# Reshaping a minibinder against a DUF951 protein

A tryptophan, the only one in the target, lies on a strand within a site that mixes hydrophobic side chains with many charged ones. The target was a DUF951 domain-containing protein from a Chloroflexota bacterium, and the starting design was a helical minibinder of 87 residues.

Target sequence: MPHESRKDRRRDLPKDRPKDREVVPFEVGDTVVLRKPHPCGSSEWKVYRIGADIGLLCSGCRRRVMLERPIVQRRMKSRTPVKS

Starting binder: PIRYSEADKRRIVRRVERDFGRDFDPEEQEDMIRIMRKAEEYGLTPDEAVNVIHQFFLLEEDYEERGISVDEMIDRMVERWERARQQ

Predicted complex (target, then binder):
């Protein structure tokens, strides 16, 4: 398979579209940090449910929310996968 | 079916205010009342109603950008929570 610098630039591009378009392989137990903090002050969430929406448990106040996947992906600053 | 007592409703509001660290203005209080009424109709527990209220204020900007009304936002959130617990 030929390796070219254009393809390297494109591989550099998980951002050739907005992040909310990429499929993120969320798993129950993942830790997700969102860009905007929850009103309690925490930005750290634990994934408790995967489905049409992503269920997130706030690490600070233990509040549960269910956010649409595109919203989670757009607001996500980082994801730490649960141990395999 | 779940029916919220007046004590349940006060508990929901006090918990949200404590979590946010502030009082809510009349418009925000009306939104919480709408959420509690819909959550009760769908059989959500008071604790789930607190979750929906938190979710509402977390996502309000996203739904506003999409042109989705407050009432429709509440309906969608409550319905999603109800469906999730029936699984």
């Amino acid at each position: 398979m030929p390796h070219e610098s254009r393809k390297d630039r494109r591989r550099d591009l998980p951002k050739d579209r907005p992040k909310d378009r990429e499929v993120v392989p969320f798993e129950v137990g993942d830790t997700v940090v969102l860009r905007k903090p929850h009103p309690c002050g925490s930005s750290e969430w634990k994934v408790y449910r995967i489905g049409a929406d992503i269920g997130l448990l706030c690490s600070g106040c233990r509040r549960r929310v269910m956010l649409e996947r595109p919203i989670v992906q757009r607001r996500m600053k980082s994801r730490t996968p649960v141990k395999s | 079916p779940i029916r919220y007592s007046e004590a349940d409703k006060r508990r929901i509001v006090r918990r949200v205010e404590r979590d946010f660290g502030r009082d809510f203005d009349p418009e925000e209080q009306e939104d919480m009342i709408r959420i509690m009424r819909k959550a009760e109709e769908y059989g959500l527990t008071p604790d789930e109603a607190v979750n929906v209220i938190h979710q509402f204020f977390l996502l309000e900007e996203d739904y506003e950008e999409r042109g989705i009304s407050v009432d429709e936002m509440i309906d969608r959130m409550v319905e999603r929570w109800e469906r999730a617990r029936q699984q």

All structures and outcomes here were computed rather than measured, with each change judged from a predicted complex.

In the starting model, the binder's third helix lay against the target's Trp45, the strand from Arg63 to Glu68, and the helix bearing Ile71, Arg74 and Arg75. Its first helix reached the target's Pro39 loop, and its fourth lay beside Asp53 and Met66. Each variant was built on the best design so far, called the template, and compared with it. Replacements always refer to the binder.

## 1. N51A, H54W, D62M and R66L

On a first look, N51A, H54W, D62M and R66L together seemed to hurt predicted binding. All four removed polar contacts from the third helix. Asn51 had hydrogen-bonded to the target's Arg63 and the backbone of Arg64, and His54 to its His38. Asp62 had formed salt bridges with the target's Arg74 and Arg75, and Arg66 with its Glu68.

The variant could not be placed reliably on the target. Hydrophobic side chains may have left these polar partners unsatisfied, but no single replacement could be blamed. The starting design remained the template.

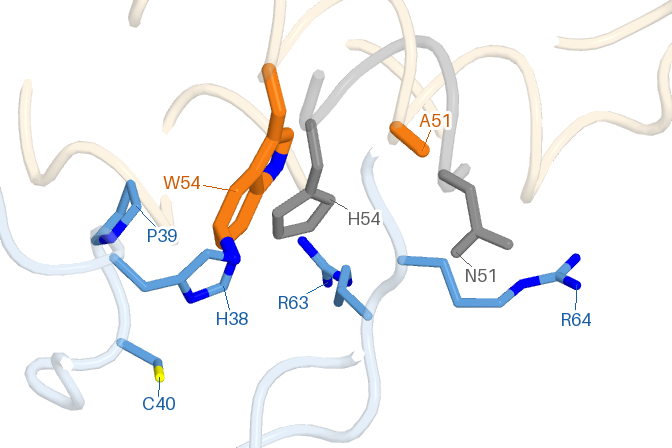
H54W and N51A near the target's His38, Arg63 and Arg64, with old side chains gray, new ones orange and target residues blue. These views use one predicted model apiece and draw its polar contacts as dashes; the text goes by what most predictions agree on, which may be fewer bonds.

## 2. V50I and W81Y

With V50I and W81Y in place, the target was predicted to be engaged less well than by the template. Val50 had rested against the target's Arg63, while Trp81, on the fourth helix, covered its Arg64, Val65 and Met66. The new binding position was uncertain. Tyrosine's smaller ring may have covered the strand less fully, or isoleucine may have crowded Arg63. Neither was kept.

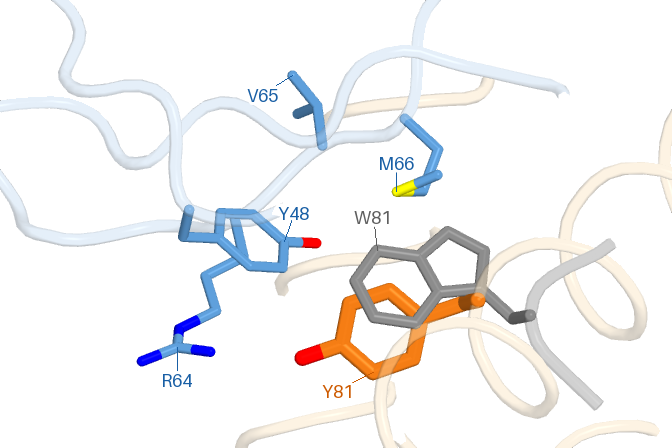
W81Y beside the target's Tyr48, Arg64, Val65 and Met66.

## 3. F57Y

Carrying F57Y, the binder appeared to match the template in predicted binding. Phe57, on the third helix, had made no consistent target contact, and tyrosine only grazed the target's Lys36. Nearby, the binder's Leu58 gained contact with the target's Val65, while Gln55 lost contact with its Leu67. The added hydroxyl seemed to offer little by itself, and the template was unchanged.

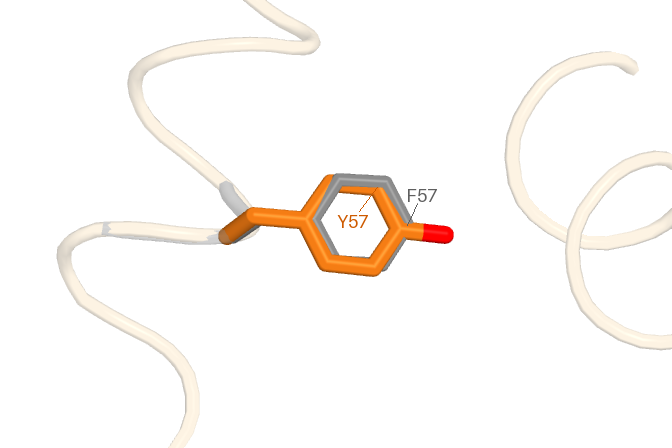
F57Y, with the old binder laid onto the new pose and no target residue close enough to draw.

## 4. F20Y

F20Y probably made no difference to predicted binding. Phe20, on the first helix, had leaned against the target's Pro39. Tyrosine preserves the aromatic face that suits a proline ring, but the variant's placement was too uncertain to confirm that the contact survived. It was not adopted.

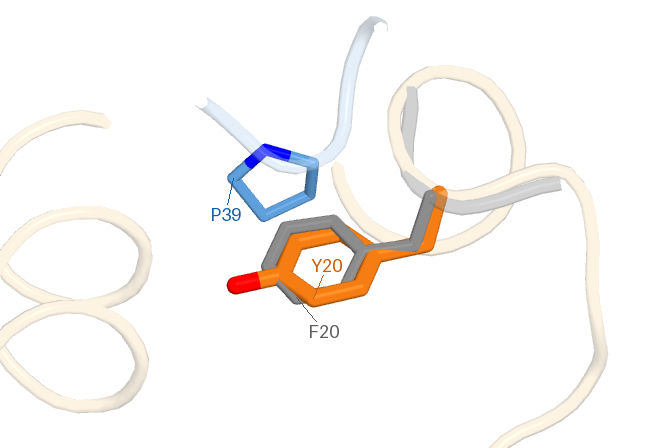
F20Y near the target's Pro39, with the variant laid onto the earlier design's pose.

## 5. F57Y and L59A

Taken together, F57Y and L59A seemed to help predicted binding. Leu59, on the third helix, had pressed against the target's Leu67 and Ile71, which alanine only brushed. Tyr57 now made a backbone hydrogen bond with the target's Lys36, and the shifts at Leu58 and Gln55 from variant 3 recurred.

Since F57Y alone had been neutral, the gain pointed to L59A, either by itself or in cooperation with tyrosine. A smaller side chain may have let the helix settle more comfortably. This variant became the template.

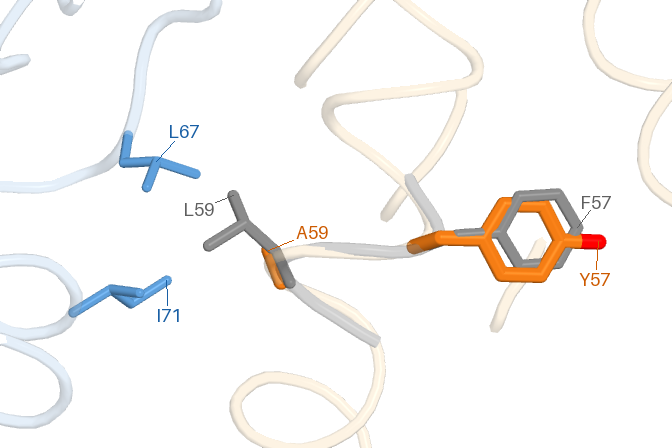
L59A and F57Y with the target's Leu67 and Ile71, the old binder laid onto the new pose.

## 6. Q55N and D62N

With Q55N and D62N, the modelled binder engaged the target less well than the template did. Gln55 had lain along the target's Val65 and Met66, hydrogen-bonding to the Met66 backbone. Asp62 had touched the target's Ile71 and paired with its Arg74 and Arg75.

No dependable arrangement emerged for the variant. Asparagine resembles aspartate in shape but lacks its charge, so lost salt bridges were a plausible cause, although shortening residue 55 may also have mattered. Both were discarded.

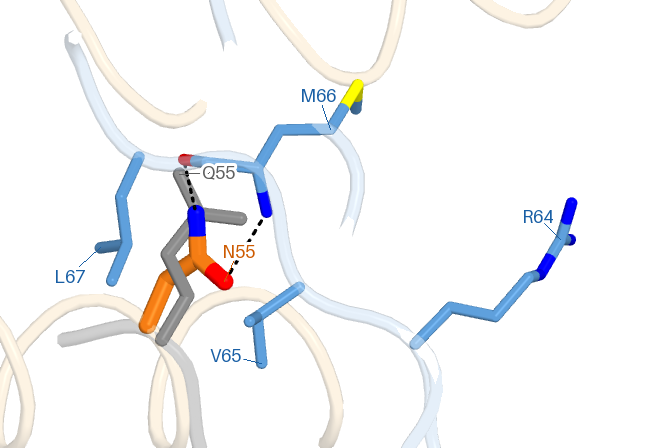
Q55N beside the target's strand from Arg64 to Leu67.

## 7. F20Y and W81D

With F20Y and W81D in place, the binder appeared to fall far short of the template in predicted binding. Its position became unclear, leaving no evidence of what replaced the contacts of Phe20 with the target's Pro39, or of Trp81 with its strand.

F20Y had been neutral on the earlier template, making W81D the likelier cause. A small, charged aspartate would be a poor cover for the target's Val65 and Met66, even with Arg64 nearby. The template stood.

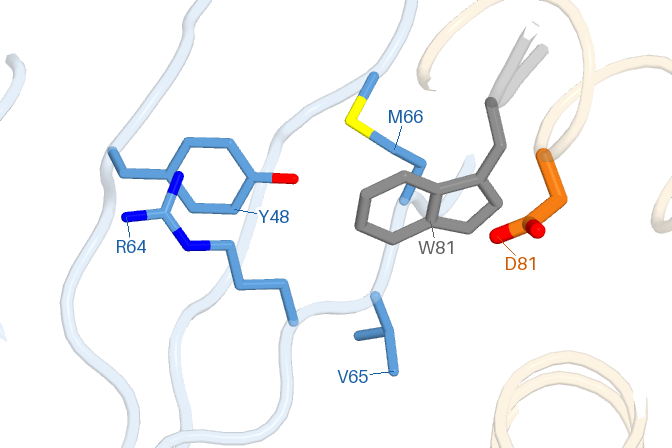
W81D with the target's Tyr48, Arg64, Val65 and Met66.

## 8. R80M

R80M probably improved predicted binding. Arg80, on the fourth helix, had formed salt bridges with the target's Asp53 and Glu68. Methionine gave these up, stayed against Asp53 and gained contact with the target's Met66.

Exposed salt bridges often contribute little, because water competes for both partners. A flexible, nonpolar side chain may have served better by extending the hydrophobic patch beside the binder's Trp81. R80M was carried forward.

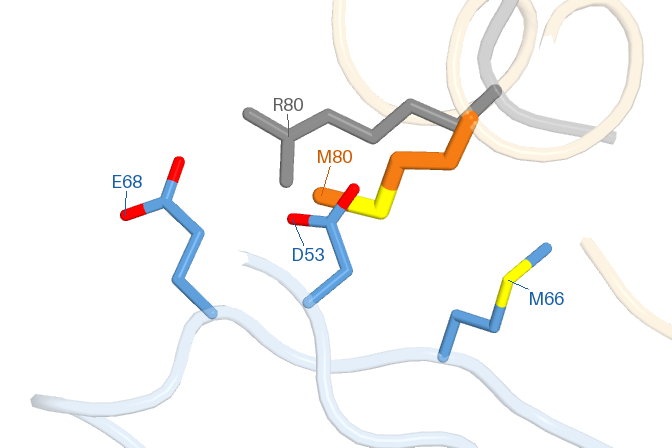
R80M among the target's Asp53, Met66 and Glu68.

## 9. W81N and A84Q

The pairing of W81N and A84Q seemed to hurt predicted binding severely. Where Trp81 had covered the target's Arg64 through Met66, asparagine made no lasting contact. Gln84 kept alanine's contact with Met66 and added a hydrogen bond to the target's Tyr48. Elsewhere, Leu58 reached the target's His38 and Glu65 paired with its Arg75.

These additions apparently could not offset the missing ring, in line with the other variants that removed Trp81. Neither replacement was retained.

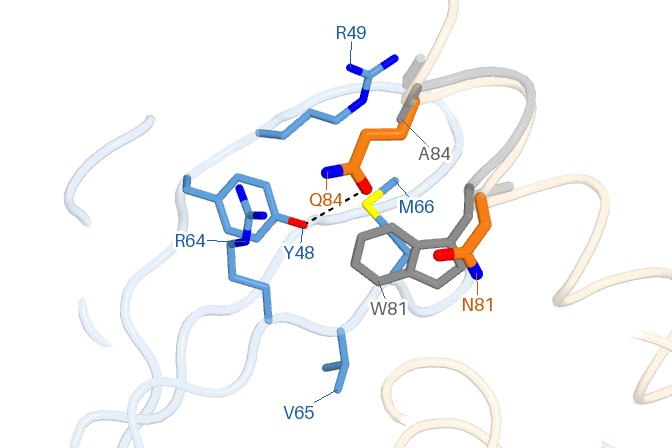
A84Q and W81N near the target's Tyr48, Arg49 and Arg64 through Met66.

## 10. D19E, E30R, D47E and E79R

With D19E, E30R, D47E and E79R, the target was predicted to be engaged better than by the template. Asp19, on the first helix, had only skimmed the target's Pro39, Cys40 and Arg63, whereas Glu19 formed a salt bridge with Arg63. On the third helix, Glu47 preserved aspartate's bridge to that same arginine. Positions 30 and 79 stayed clear of the target.

Surrounding Arg63 with acidic groups may have helped, but the contributions could not be separated. All four entered the template.

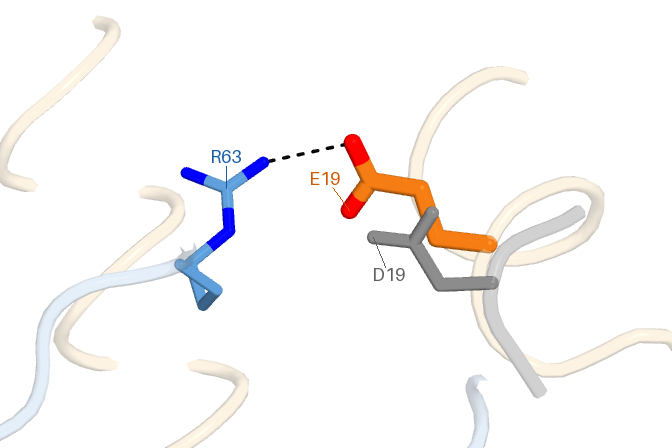
D19E next to the target's Arg63.

## 11. D62E, M80W, A84E and Q87Y

Bearing D62E, M80W, A84E and Q87Y, the binder appeared to underperform the template by a wide margin in the prediction. Asp62 had paired with the target's Arg74 and Arg75. Met80 and Ala84 had both touched its Met66, and the terminal Gln87 had lightly met its Arg49.

Every replacement added bulk, and the variant found no trustworthy position. Crowding, or a new charge beside Met66, might have been responsible. None was kept.

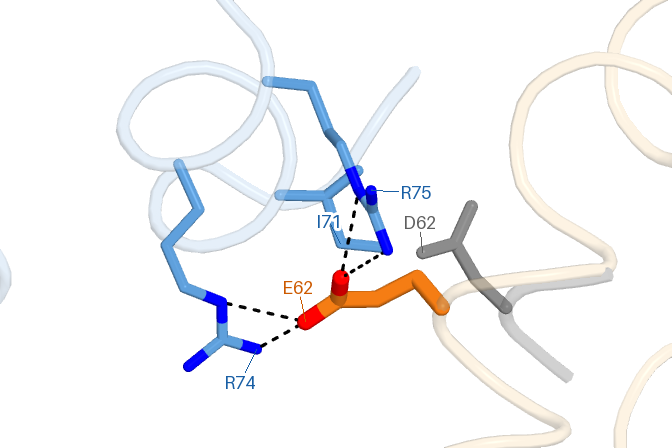
D62E facing the target's Ile71, Arg74 and Arg75.

## 12. H54W, Y57E, D62I and Q87W

The combination of H54W, Y57E, D62I and Q87W probably impaired predicted binding. Trp54 lay against the target's His38, Pro39 and Arg63 but lost histidine's hydrogen bond to His38. Glu57 retained the backbone hydrogen bond with the target's Lys36. Ile62 touched the target's Leu13, Ile71 and Arg74 without aspartate's salt bridges, and Trp87 lost the faint contact with its Arg49.

The binder's Arg66 also parted from the target's Glu68. Despite new contacts elsewhere, including Glu28 pairing with the target's Arg9, trading polar partners for nonpolar contact again seemed unfavorable. The template was left as it was.

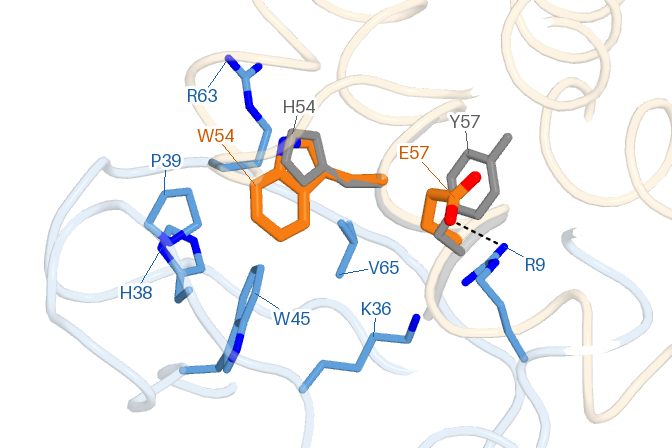
H54W and Y57E near the target's Lys36, His38, Pro39 and Arg63, with the old binder laid onto the new pose.

## 13. E17R and Q55S

At first sight, E17R and Q55S seemed to help predicted binding. Position 17, on the first helix, made no steady target contact in either form. Ser55 gave up glutamine's close fit along the target's Val65 and Met66 but kept the hydrogen bond to the Met66 backbone. Meanwhile, Tyr57 settled against the target's Lys36 and Pro39, and Asp62 against its Arg75.

Serine may have supplied the useful bond with less bulk, though an indirect effect of E17R remained possible. Both were carried forward.

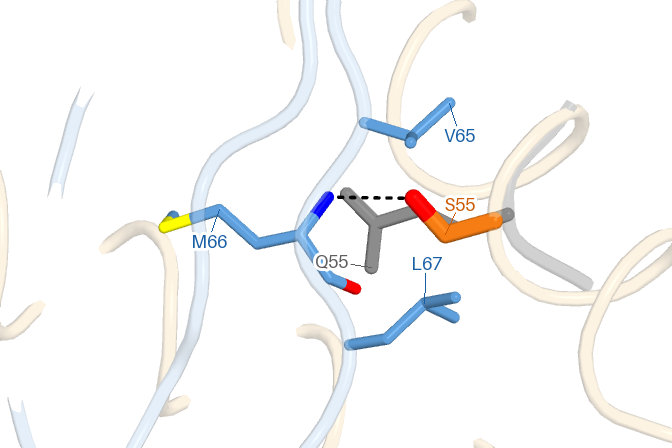
Q55S beside the target's Val65, Met66 and Leu67.

## 14. I53V and F56V

With I53V and F56V, the modelled binder engaged the target better than the template did. Neither of these third-helix positions held a consistent target contact before or after, although Leu58 newly reached the target's Leu34. Smaller side chains may have adjusted the binder's internal packing, but the contacts did not clearly explain the gain. This variant became the template.

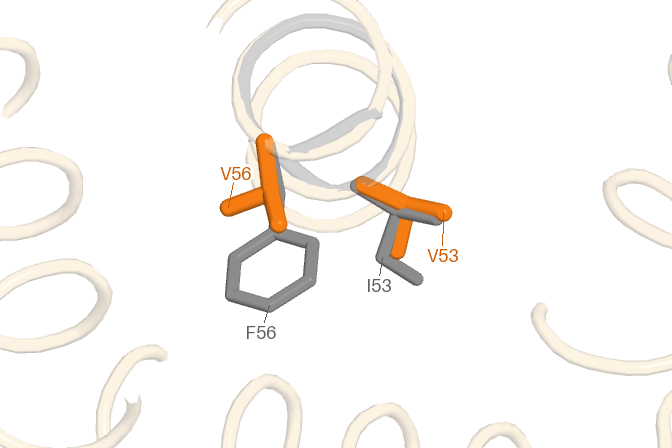
I53V and F56V, with no target residue close enough to draw.

## 15. L58I and Q87N

With L58I and Q87N in place, the binder appeared to equal the template in predicted binding. Leu58 had nestled among the target's Leu34, Trp45, Val65 and Leu67. Isoleucine kept Trp45 and Leu67 but exchanged the others for His38, while the binder's Ser55 picked up Val65. At the terminus, Asn87 lost glutamine's hydrogen bond to the target's Arg49.

The hydrophobic patch seemed to accept either isomer. Neither replacement was adopted.

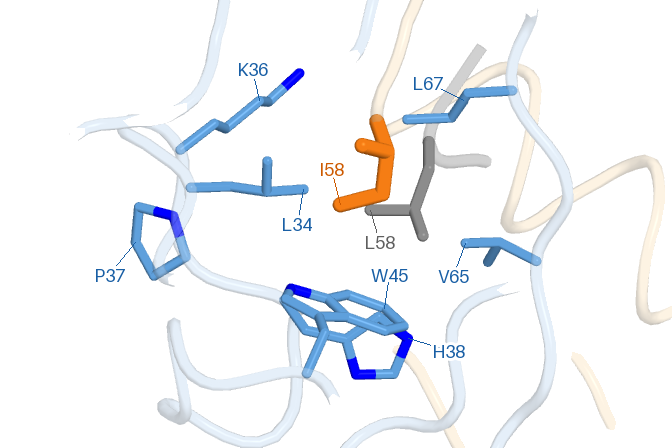
L58I among the target's Leu34, His38, Trp45, Val65 and Leu67.

## 16. E19D and R66Q

E19D and R66Q probably left predicted binding unchanged. Asp19 now kept the salt bridge with the target's Arg63, so glutamate's extra length was not required for it. Arg66 had paired with the target's Glu68 while sitting near its similarly charged Arg74. Glutamine only grazed Ile71 and Arg74, and the binder's Val50 lost contact with Arg63.

Removing an attraction and a repulsion together may have balanced out. The template was retained.

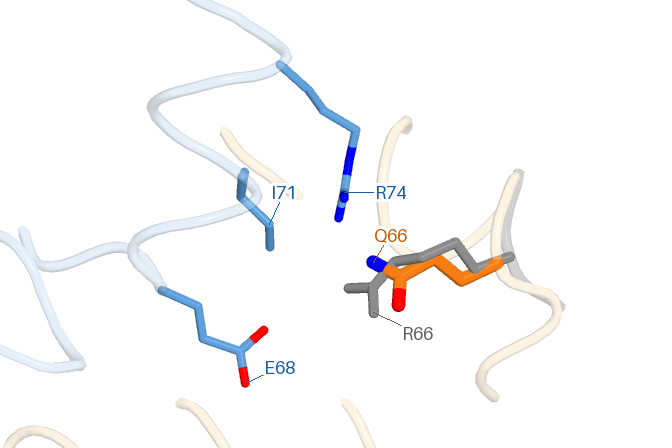
R66Q near the target's Glu68, Ile71 and Arg74.

## The resulting design

Variant 14 was the best overall, with a confidently modelled interface and far better predicted binding than the start. It carried E17R, D19E, E30R, D47E, I53V, Q55S, F56V, F57Y, L59A, E79R and R80M.

Final binder: PIRYSEADKRRIVRRVRREFGRDFDPEEQRDMIRIMRKAEEYGLTPEEAVNVVHSVYLAEEDYEERGISVDEMIDRMVRMWERARQQ

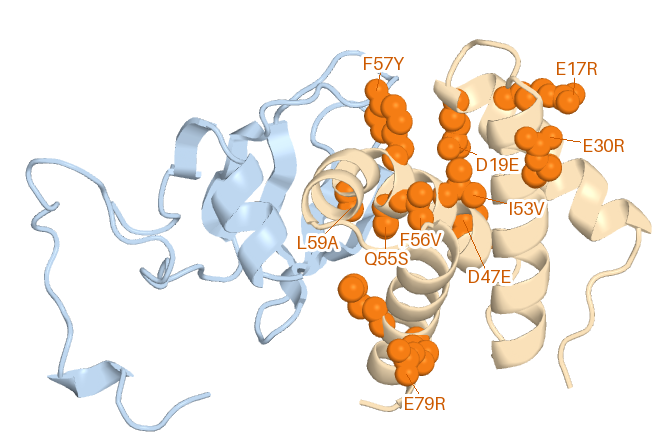
The final complex, with the target pale blue, the binder pale orange and side chains that differ from the start shown as orange spheres.

## What this target wants from a binder

The predictions favored a hydrophobic center: leucine or isoleucine at binder position 58 against the target's Trp45 and Leu67, tryptophan at 81 over its Arg64 through Met66, and methionine at 80 beside its Met66. Small residues featured in the gains along the third helix, with alanine at 59 facing the target's Ile71 and serine at 55 bonding to its backbone.

Around that center, the favored designs matched the target's polar groups. Acidic residues at 19 and 47, together with Asn51, met the target's Arg63. The binder's His54 bonded to His38, its Tyr57, Glu60 and Glu61 met Lys36, and its Asp62 and Glu65 faced Arg74 and Arg75.

The predictions argued against small polar substitutes for Trp81, and against enlarging several interface residues at once. Every variant that replaced His54 or Asp62 also fared worse, although always alongside other changes, so keeping both is the cautious choice.